# Editing a nanobody against a Sphingomonadaceae DUF6894 protein

The starting design was a 123-residue nanobody that met its target, a DUF6894 domain-containing protein from Sphingomonadaceae, through all three CDRs and part of the framework. All structures and binding effects here were computed, not measured, and may be mistaken.

Target: MDFFCASGICSWRRRRRFGTPPEMARYYFHLHECGRIIHDDEGSELPTLDAARDRAVREARAIMSAEVAQGRLCLGCNIEVLDVRGRLAANIPFKEALALSGI

Starting nanobody: QVQLQESGGGLVQPGGSLRLSCAASGDISSFSSMGWYRQAPGHQRELVAVKRYSGSTYYTESVKGRFTISRDNARKMVYLQMNSLKPEDTAVYYCNARIIRRVGGPLEFYDYWGQGTQVTVSS

Modelled complex:
Amino acid sequence: MDFFCASGICSWRRRRRFGTPPEMARYYFHLHECGRIIHDDEGSELPTLDAARDRAVREARAIMSAEVAQGRLCLGCNIEVLDVRGRLAANIPFKEALALSGI
Amino acid sequence: QVQLQESGGGLVQPGGSLRLSCAASGDISSFSSMGWYRQAPGHQRELVAVKRYSGSTYYTESVKGRFTISRDNARKMVYLQMNSLKPEDTAVYYCNARIIRRVGGPLEFYDYWGQGTQVTVSS
């Protein structure tokens, strides 16, 4: 997988390899928040599970950053990352997306 | 879009009580929390109380035991009951609502604010 930018558009592209084509997979990012689930019905194509975990961590941190800006923080949420068959591929608890100290 | 309208502010003597109301309009099904902030002249806006979708609540230390946040989901209302009021509670009080939702993939976060209602506690 190589990252390409052209005409202001950036994307990952599969690199052709001898005998083993690169693969994209679709992942779904469901936010478990305050006793409810905010579903990701569309999903996103990503080159690896590590990329999906990284996106889930970034989403968790973005939510927490916006809460901290308003003087609050709830650590009891998580993001479940599912594959196209509905199987759990990763789980990112919000408190595991941070390095906490001074508590 | 969500609109918030506060009411119930006014002038009260120390030791008195007020109940603030916040009416929400629009789609509230996405609310992750609703709450109250206050701002005194020359100070930053500070969090007073928040009630999350789960029902859990938070109060800033200076109001614990005196203020109670409550929510009426059927009427789309949030309340702040303020008892044992002190001059230091004097401020403009703002209703806040936070929405988290997913539209076409990315998460979106919004905070909505009312226009404020003045609470004055004078000796």

Numbering runs sequentially along each chain, without an antibody scheme. CDR1's backbone hydrogen-bonded to target Arg36, while CDR2 sat against target Cys34, Arg36, Glu67 and Cys74. CDR3 stretched from the strands bearing target Phe29 and Ile38 across the helical surface around Glu59 and Ile63. On the binder, framework Tyr37 hydrogen-bonded to target Gln70 and Arg72, and Arg102 and Asp111 formed salt bridges with target Glu59 and Arg72, respectively.

Each round edited the best design so far, the incumbent, and was judged against it.

## Round 1: Ser32Asn

Binder Ser32, in CDR1, only grazed target Glu33 and Arg36. In the Ser32Asn variant, the predicted interaction was weakened. Asn32 hydrogen-bonded to and packed against target Glu33, but binder Arg98 and Phe109 lost their packing on target Arg72 and Ile63, respectively. Those losses may have outweighed the local gain.

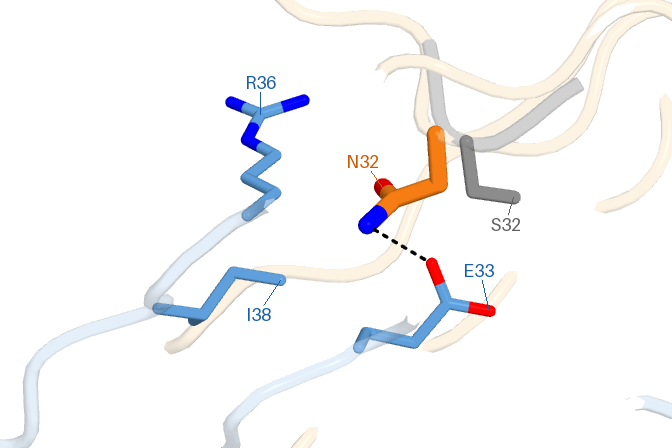
Ser32Asn beside target Glu33, Arg36 and Ile38, with the old side chain gray, the new one orange and target residues blue. These views use one predicted model apiece and draw its polar contacts as dashes; a bond that most other predictions lack is treated as absent in the text.

## Round 2: Arg52Thr

Binder Arg52, in CDR2, formed a salt bridge with target Glu67 and packed on Cys74, though it lay near the target's like-charged Arg72. With Arg52Thr, the binder was predicted to grip worse. Short, neutral threonine made no lasting contact, suggesting that arginine's reach and charge were worth the nearby repulsion.

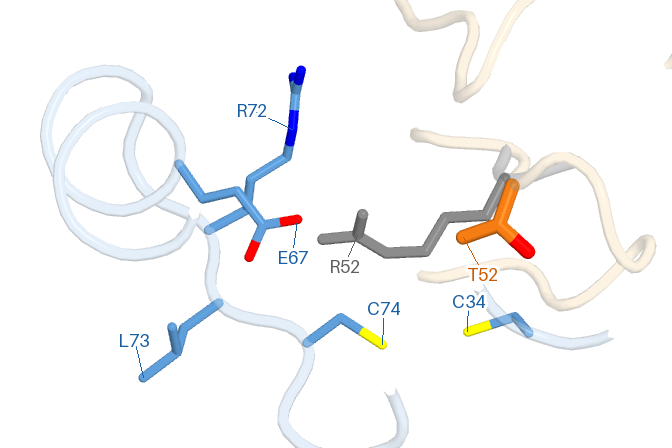
Arg52Thr with target Glu67, Arg72 and Cys74.

## Round 3: Leu107Asn

Binder Leu107, in CDR3, rested on target Glu59 and Ile63. In terms of predicted binding, Leu107Asn was a large step backward. The variant had no reliable docked arrangement. Burying a polar amide against a greasy surface probably cost water interactions without replacing them.

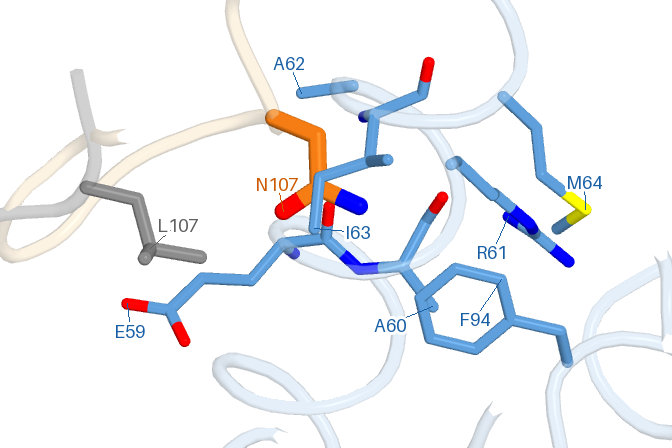
Leu107Asn, overlaid on the incumbent's pose, near target Glu59, Ala62 and Ile63.

## Round 4: Ile100Leu

Binder Ile100, in CDR3, packed against target Ile38. The binder bearing Ile100Leu was expected to engage far less tightly than the incumbent, and its placement became uncertain. Both side chains are hydrophobic and equal in size, so isoleucine's branch beside the backbone may have mattered for fit or loop shape.

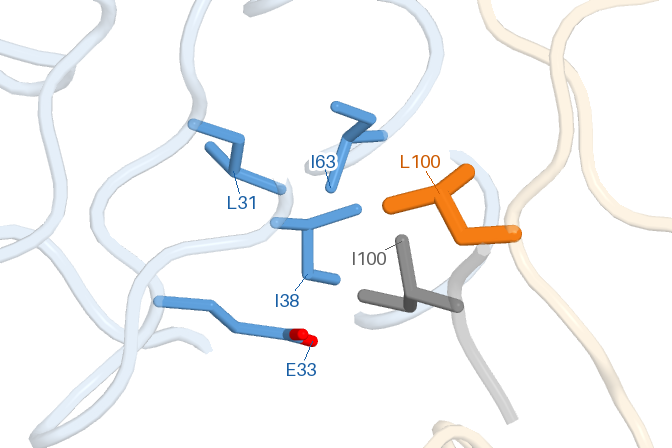
Ile100Leu among target Leu31, Glu33, Ile38 and Ile63.

## Round 5: Arg52Tyr

This edit put a ring in place of binder Arg52, the partner of target Glu67 and Cys74. The modelled interaction was weakened. Tyr52 kept the Cys74 packing but could not form the salt bridge. Binder Ser33, Leu47 and Val50 picked up contacts with target Arg72, while binder Asp111 lost its bridge to it. Extra contacts apparently did not replace two charge pairs.

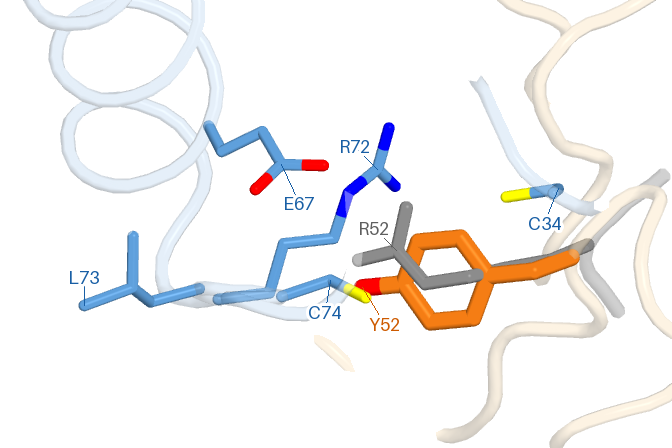
Arg52Tyr beside target Glu67, Arg72 and Cys74.

## Round 6: Arg98Glu

Binder Arg98, in CDR3, lay against target Ala66, Glu67 and the like-charged Arg72. With Arg98Glu, the predicted grip was far worse, and no dependable binding geometry emerged. Reversing the charge might have suited target Arg72, but it probably introduced repulsion from the neighboring Glu67.

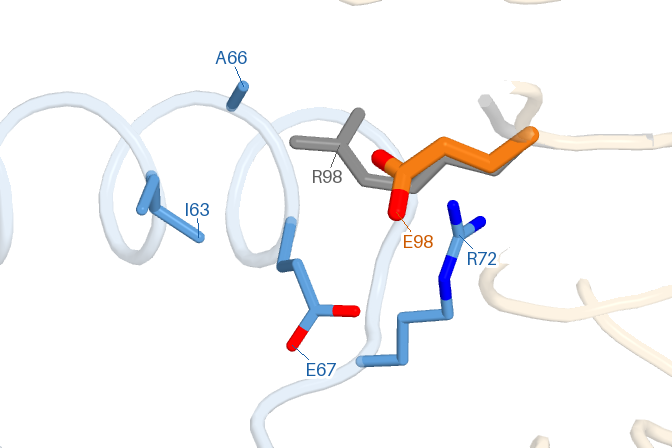
Arg98Glu, superimposed on the incumbent's pose, with target Ile63, Ala66, Glu67 and Arg72.

## Round 7: Leu107Phe

The incumbent was still the starting design, with binder Leu107 touching target Glu59 and Ile63. For predicted binding, Leu107Phe was an improvement, and it became the incumbent.

Phe107 kept both partners, reached target Phe29, His30, Leu31, Ile38 and Ile79, and added a backbone hydrogen bond to Glu59. Binder Arg102 also gained a salt bridge to target Asp40, although binder Ser54 and Arg102 each lost a hydrogen bond. The ring apparently filled a largely hydrophobic pocket between strands and helix, which leucine only partly occupied and asparagine suited poorly.

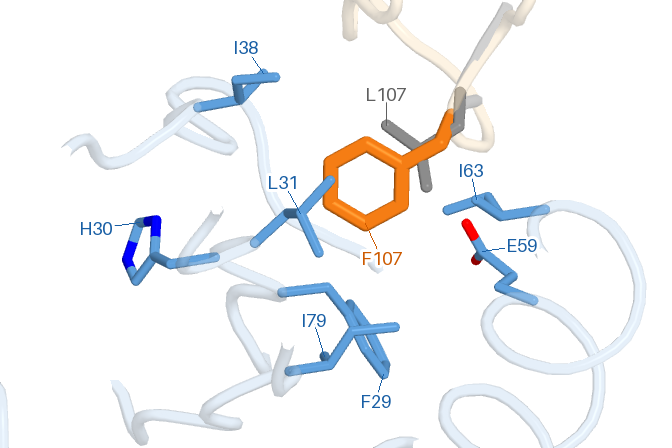
Leu107Phe with target Phe29, His30, Leu31, Ile38, Glu59, Ile63 and Ile79.

## Round 8: Ser33Trp/Gly104Arg/Phe107Trp

Binder Ser33 in CDR1 and Gly104 in CDR3 just brushed target Arg72 and Glu42, respectively, while binder Phe107 occupied the pocket. The triple variant was predicted to engage far less tightly than the incumbent.

Trp33 packed on target Arg72, and Arg104 hardly reached target Glu42. Trp107 hydrogen-bonded to target Glu59 but no longer packed on Phe29, His30 or Ile79. The larger ring may have fitted poorly, but no edit could be blamed individually.

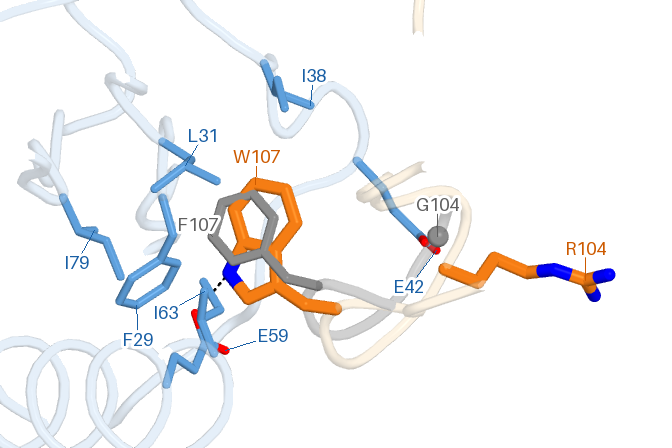
Phe107Trp and Gly104Arg with target residues including Leu31, Ile38, Glu42 and Glu59.

## Round 9: Ser30Val/Phe31Trp/Arg52Lys

In CDR1, binder Ser30 made a backbone hydrogen bond to target Arg36, which binder Phe31 only skimmed. Binder Arg52 bridged to target Glu67. In this variant, the computed interaction was greatly weakened.

Val30 now lay against target Arg55 and Glu59, Trp31 contacted the pocket residues associated with binder Phe107, and Lys52 held no stable contact despite its charge. This suggested a rearranged binding mode, with the responsible edit unclear.

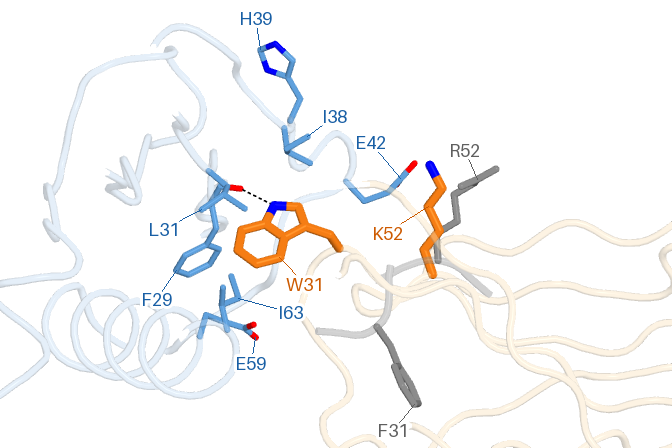
Phe31Trp and Arg52Lys, with the previous binder overlaid on the new pose, near target Phe29, Leu31, Ile38 and Ile63.

## Round 10: Arg52Thr

This edit returned on the Phe107 background, where binder Arg52 still contacted target Glu67 and Cys74. With Arg52Thr, the binder was expected to grip far worse. Thr52 again found no steady partner, and binder Arg98 lost a hydrogen bond to the target's Ile63 backbone. Better pocket filling apparently had not made the salt bridge dispensable.

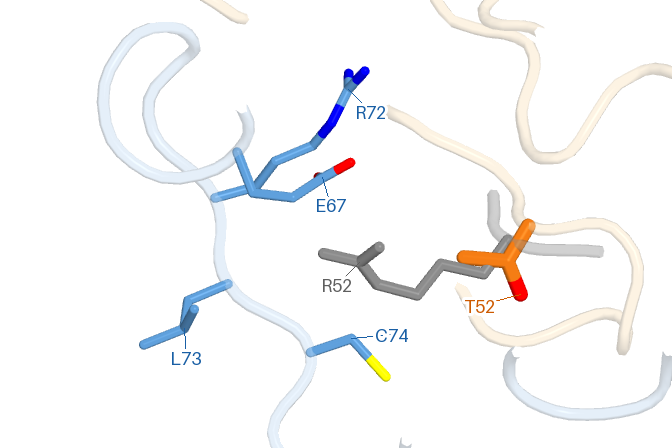
Arg52Thr alongside target Glu67, Arg72, Leu73 and Cys74.

## Round 11: Arg98Val

Binder Arg98 hydrogen-bonded to the target's Ile63 backbone and packed on Ala66 and Glu67, still close to target Arg72. In modelled binding, Arg98Val was an improvement over the incumbent and was carried forward.

Val98 made only glancing contact with target Arg72, while binder Phe109 traded target Ala62 for Glu67. Between oppositely charged target residues, a small neutral side chain probably avoided the repulsion that either arginine or glutamate would face.

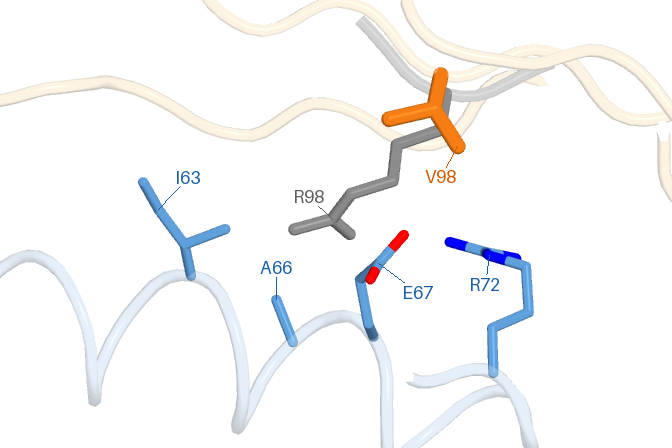
Arg98Val near target Ile63, Ala66, Glu67 and Arg72.

## Round 12: Tyr53Leu/Asn96Trp/Arg101Val

Binder Tyr53 in CDR2 packed on target Arg36. In CDR3, Asn96 hydrogen-bonded to target Arg72, and Arg101 lightly touched target Ile38. The binder bearing these edits was predicted to engage far less tightly, and it could not be placed convincingly. Losing the ring against arginine or crowding position 96 might have contributed, but neither was tested alone.

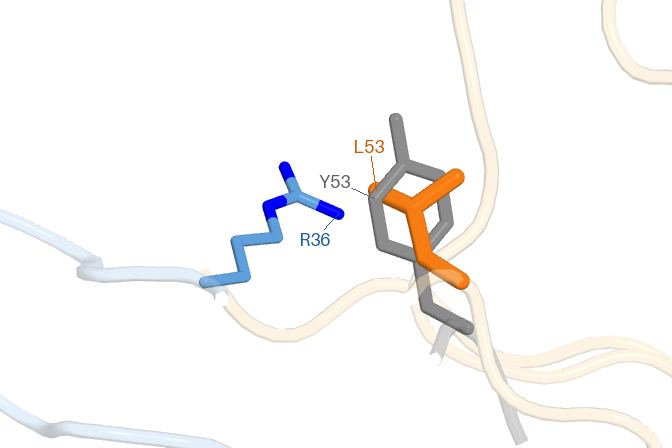
Tyr53Leu beside target Arg36.

## Round 13: Arg52Val

Binder Arg52 still paired with target Glu67 and leaned on Cys74. In the Arg52Val variant, the predicted interaction was much weaker. Valine made no persistent contact, and binder Asn96, Phe109 and Trp113 lost contacts with target Arg72, Ile63 and Gln70, respectively. Arginine may therefore have helped seat the surrounding interface too.

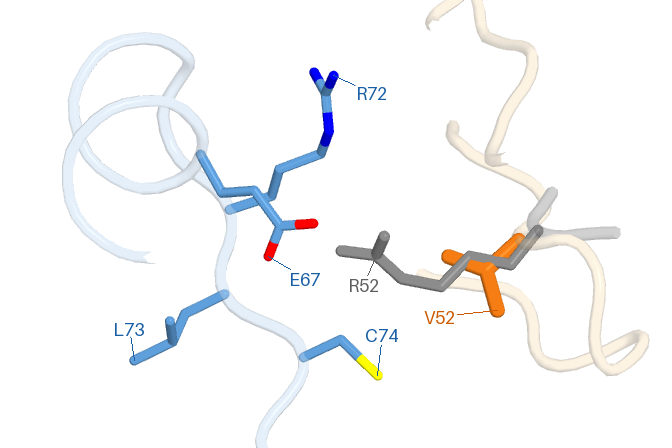
Arg52Val with target Glu67, Arg72, Leu73 and Cys74.

## Round 14: Ser33Lys

Binder Ser33 scarcely touched target Arg72. With Ser33Lys, the modelled grip was worse. Lys33 formed salt bridges with target Glu33 and Glu67, but it sat near target Arg72, and binder Arg52 lost its Glu67 and Cys74 contacts. The lysine appeared to displace a useful interaction by competing for the same acid.

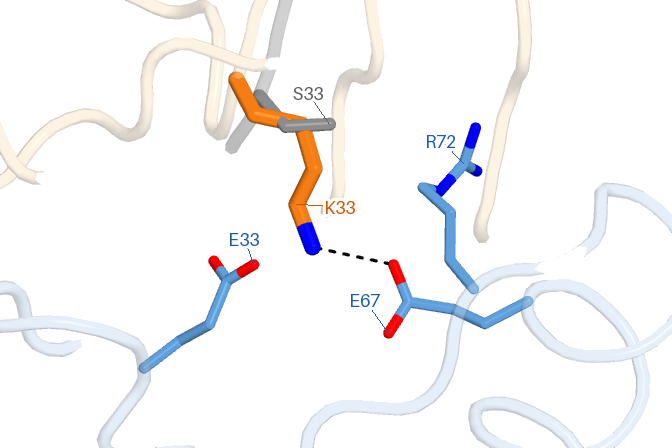
Ser33Lys among target Glu33, Glu67 and Arg72.

## Round 15: Phe109Pro

Binder Phe109, in CDR3, covered target Ile63, Ala66 and Glu67. For expected binding, Phe109Pro was a large step backward. Proline kept the first two contacts, but binder Phe107 lost its packing on target Glu59, and binder Trp113 on target Gln70. Proline's constrained backbone may have distorted the loop.

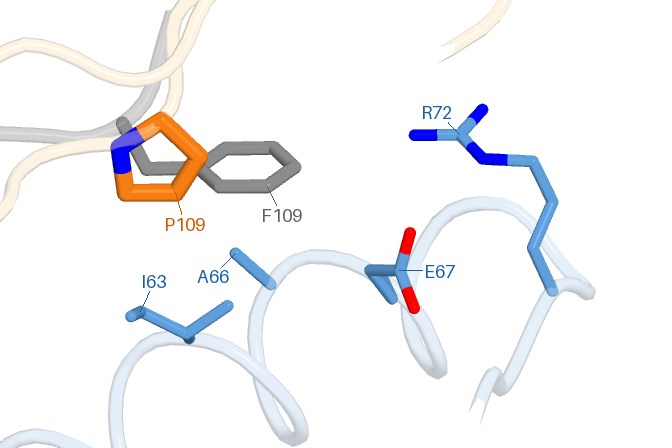
Phe109Pro against target Ile63, Ala66, Glu67 and Arg72.

## Round 16: Ser30Asp/Ser32Asn/Phe109Leu

Binder Ser30 bonded through its backbone to target Arg36, binder Ser32 now hydrogen-bonded to target Glu33, and binder Phe109 lay on the helix. The binder bearing all three edits was predicted to engage more tightly, and it became the incumbent.

Asp30 kept the backbone bond, Asn32 added packing to its bond with target Glu33, and Leu109 retained target Ala66 and Glu67. At target Arg72, binder Val50 gained packing while binder Asn96 lost its hydrogen bond. No edit could take sole credit. Ser32Asn alone had fared worse in the starting design, so either its context had changed its effect or its companions outweighed it.

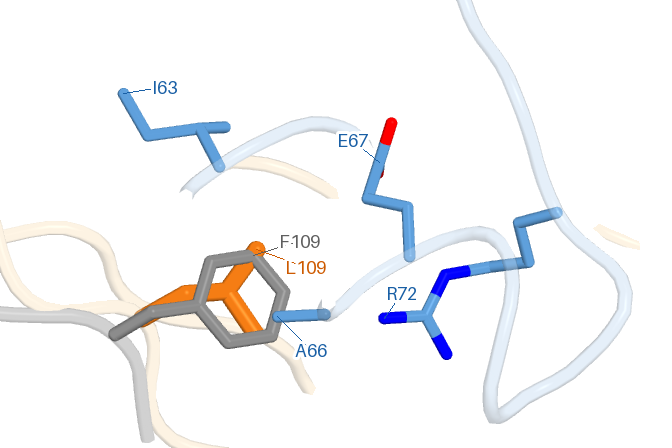
Phe109Leu with target Ile63, Ala66, Glu67 and Arg72.

## Round 17: Tyr53Phe/Asn96Asp/Leu109Ile

Binder Tyr53 rested on target Arg36, binder Asn96 was at the fringe of target Arg72, and binder Leu109 packed on target Ala66 and Glu67. In this variant, the computed interaction was greatly weakened.

Phe53 kept its packing, and Asp96 gained a salt bridge to target Arg72, which binder Val50 stopped packing against. Ile109 shifted to target Ile63 and Ala66. These modest changes did not explain so large a drop.

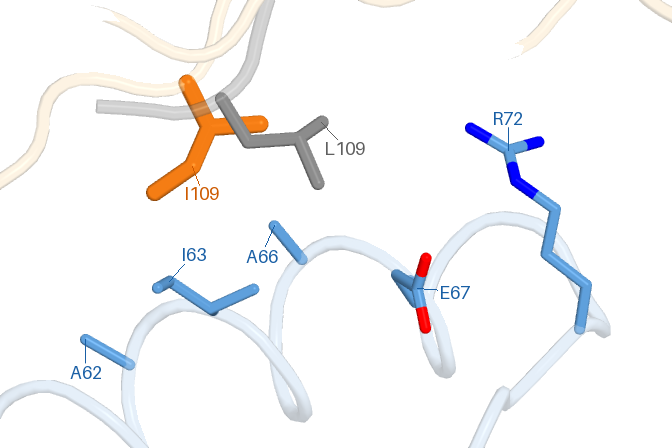
Leu109Ile beside target Ala62, Ile63, Ala66, Glu67 and Arg72.

## What this target wants from a binder

The overall best design came from round 16 and carried Ser30Asp/Ser32Asn/Arg98Val/Leu107Phe/Phe109Leu. It was predicted to bind far better than the start, with a confidently modelled interface.

Final nanobody: QVQLQESGGGLVQPGGSLRLSCAASGDISDFNSMGWYRQAPGHQRELVAVKRYSGSTYYTESVKGRFTISRDNARKMVYLQMNSLKPEDTAVYYCNAVIIRRVGGPFELYDYWGQGTQVTVSS

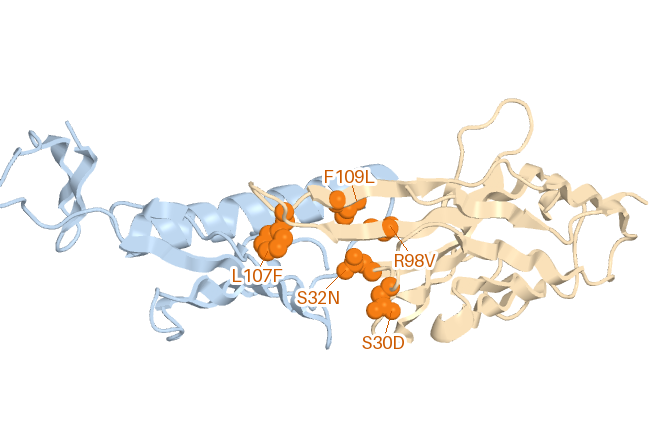
The whole final complex, with the target pale blue, the binder pale orange and side chains differing from the start as orange spheres.

The predictions favored a hydrophobic center: phenylalanine at binder position 107, in the pocket lined by target Phe29, Leu31, Ile38, Ile63 and Ile79, with isoleucine at binder position 100 alongside. They also favored arginine at binder position 52, reaching target Glu67 and Cys74, and small, neutral valine at 98. Leucine at binder position 109 suited the helix, though it was only tested in combination.

Around that center, the best model kept CDR1's backbone bonds and binder Tyr53 on target Arg36, with binder Asn32 on target Glu33. Binder Arg102 paired with target Asp40 and Glu59, binder Asp111 with target Arg72, and binder Tyr37 and Trp113 lay against target Gln70. Most of these contacts were never tested individually.

On the binder, the predictions argued against a polar amide at 107, leucine at 100, glutamate at 98, proline at 109, replacing Arg52, or adding a competing lysine at 33. Even a new salt bridge was no guarantee of better predicted binding when established contacts gave way.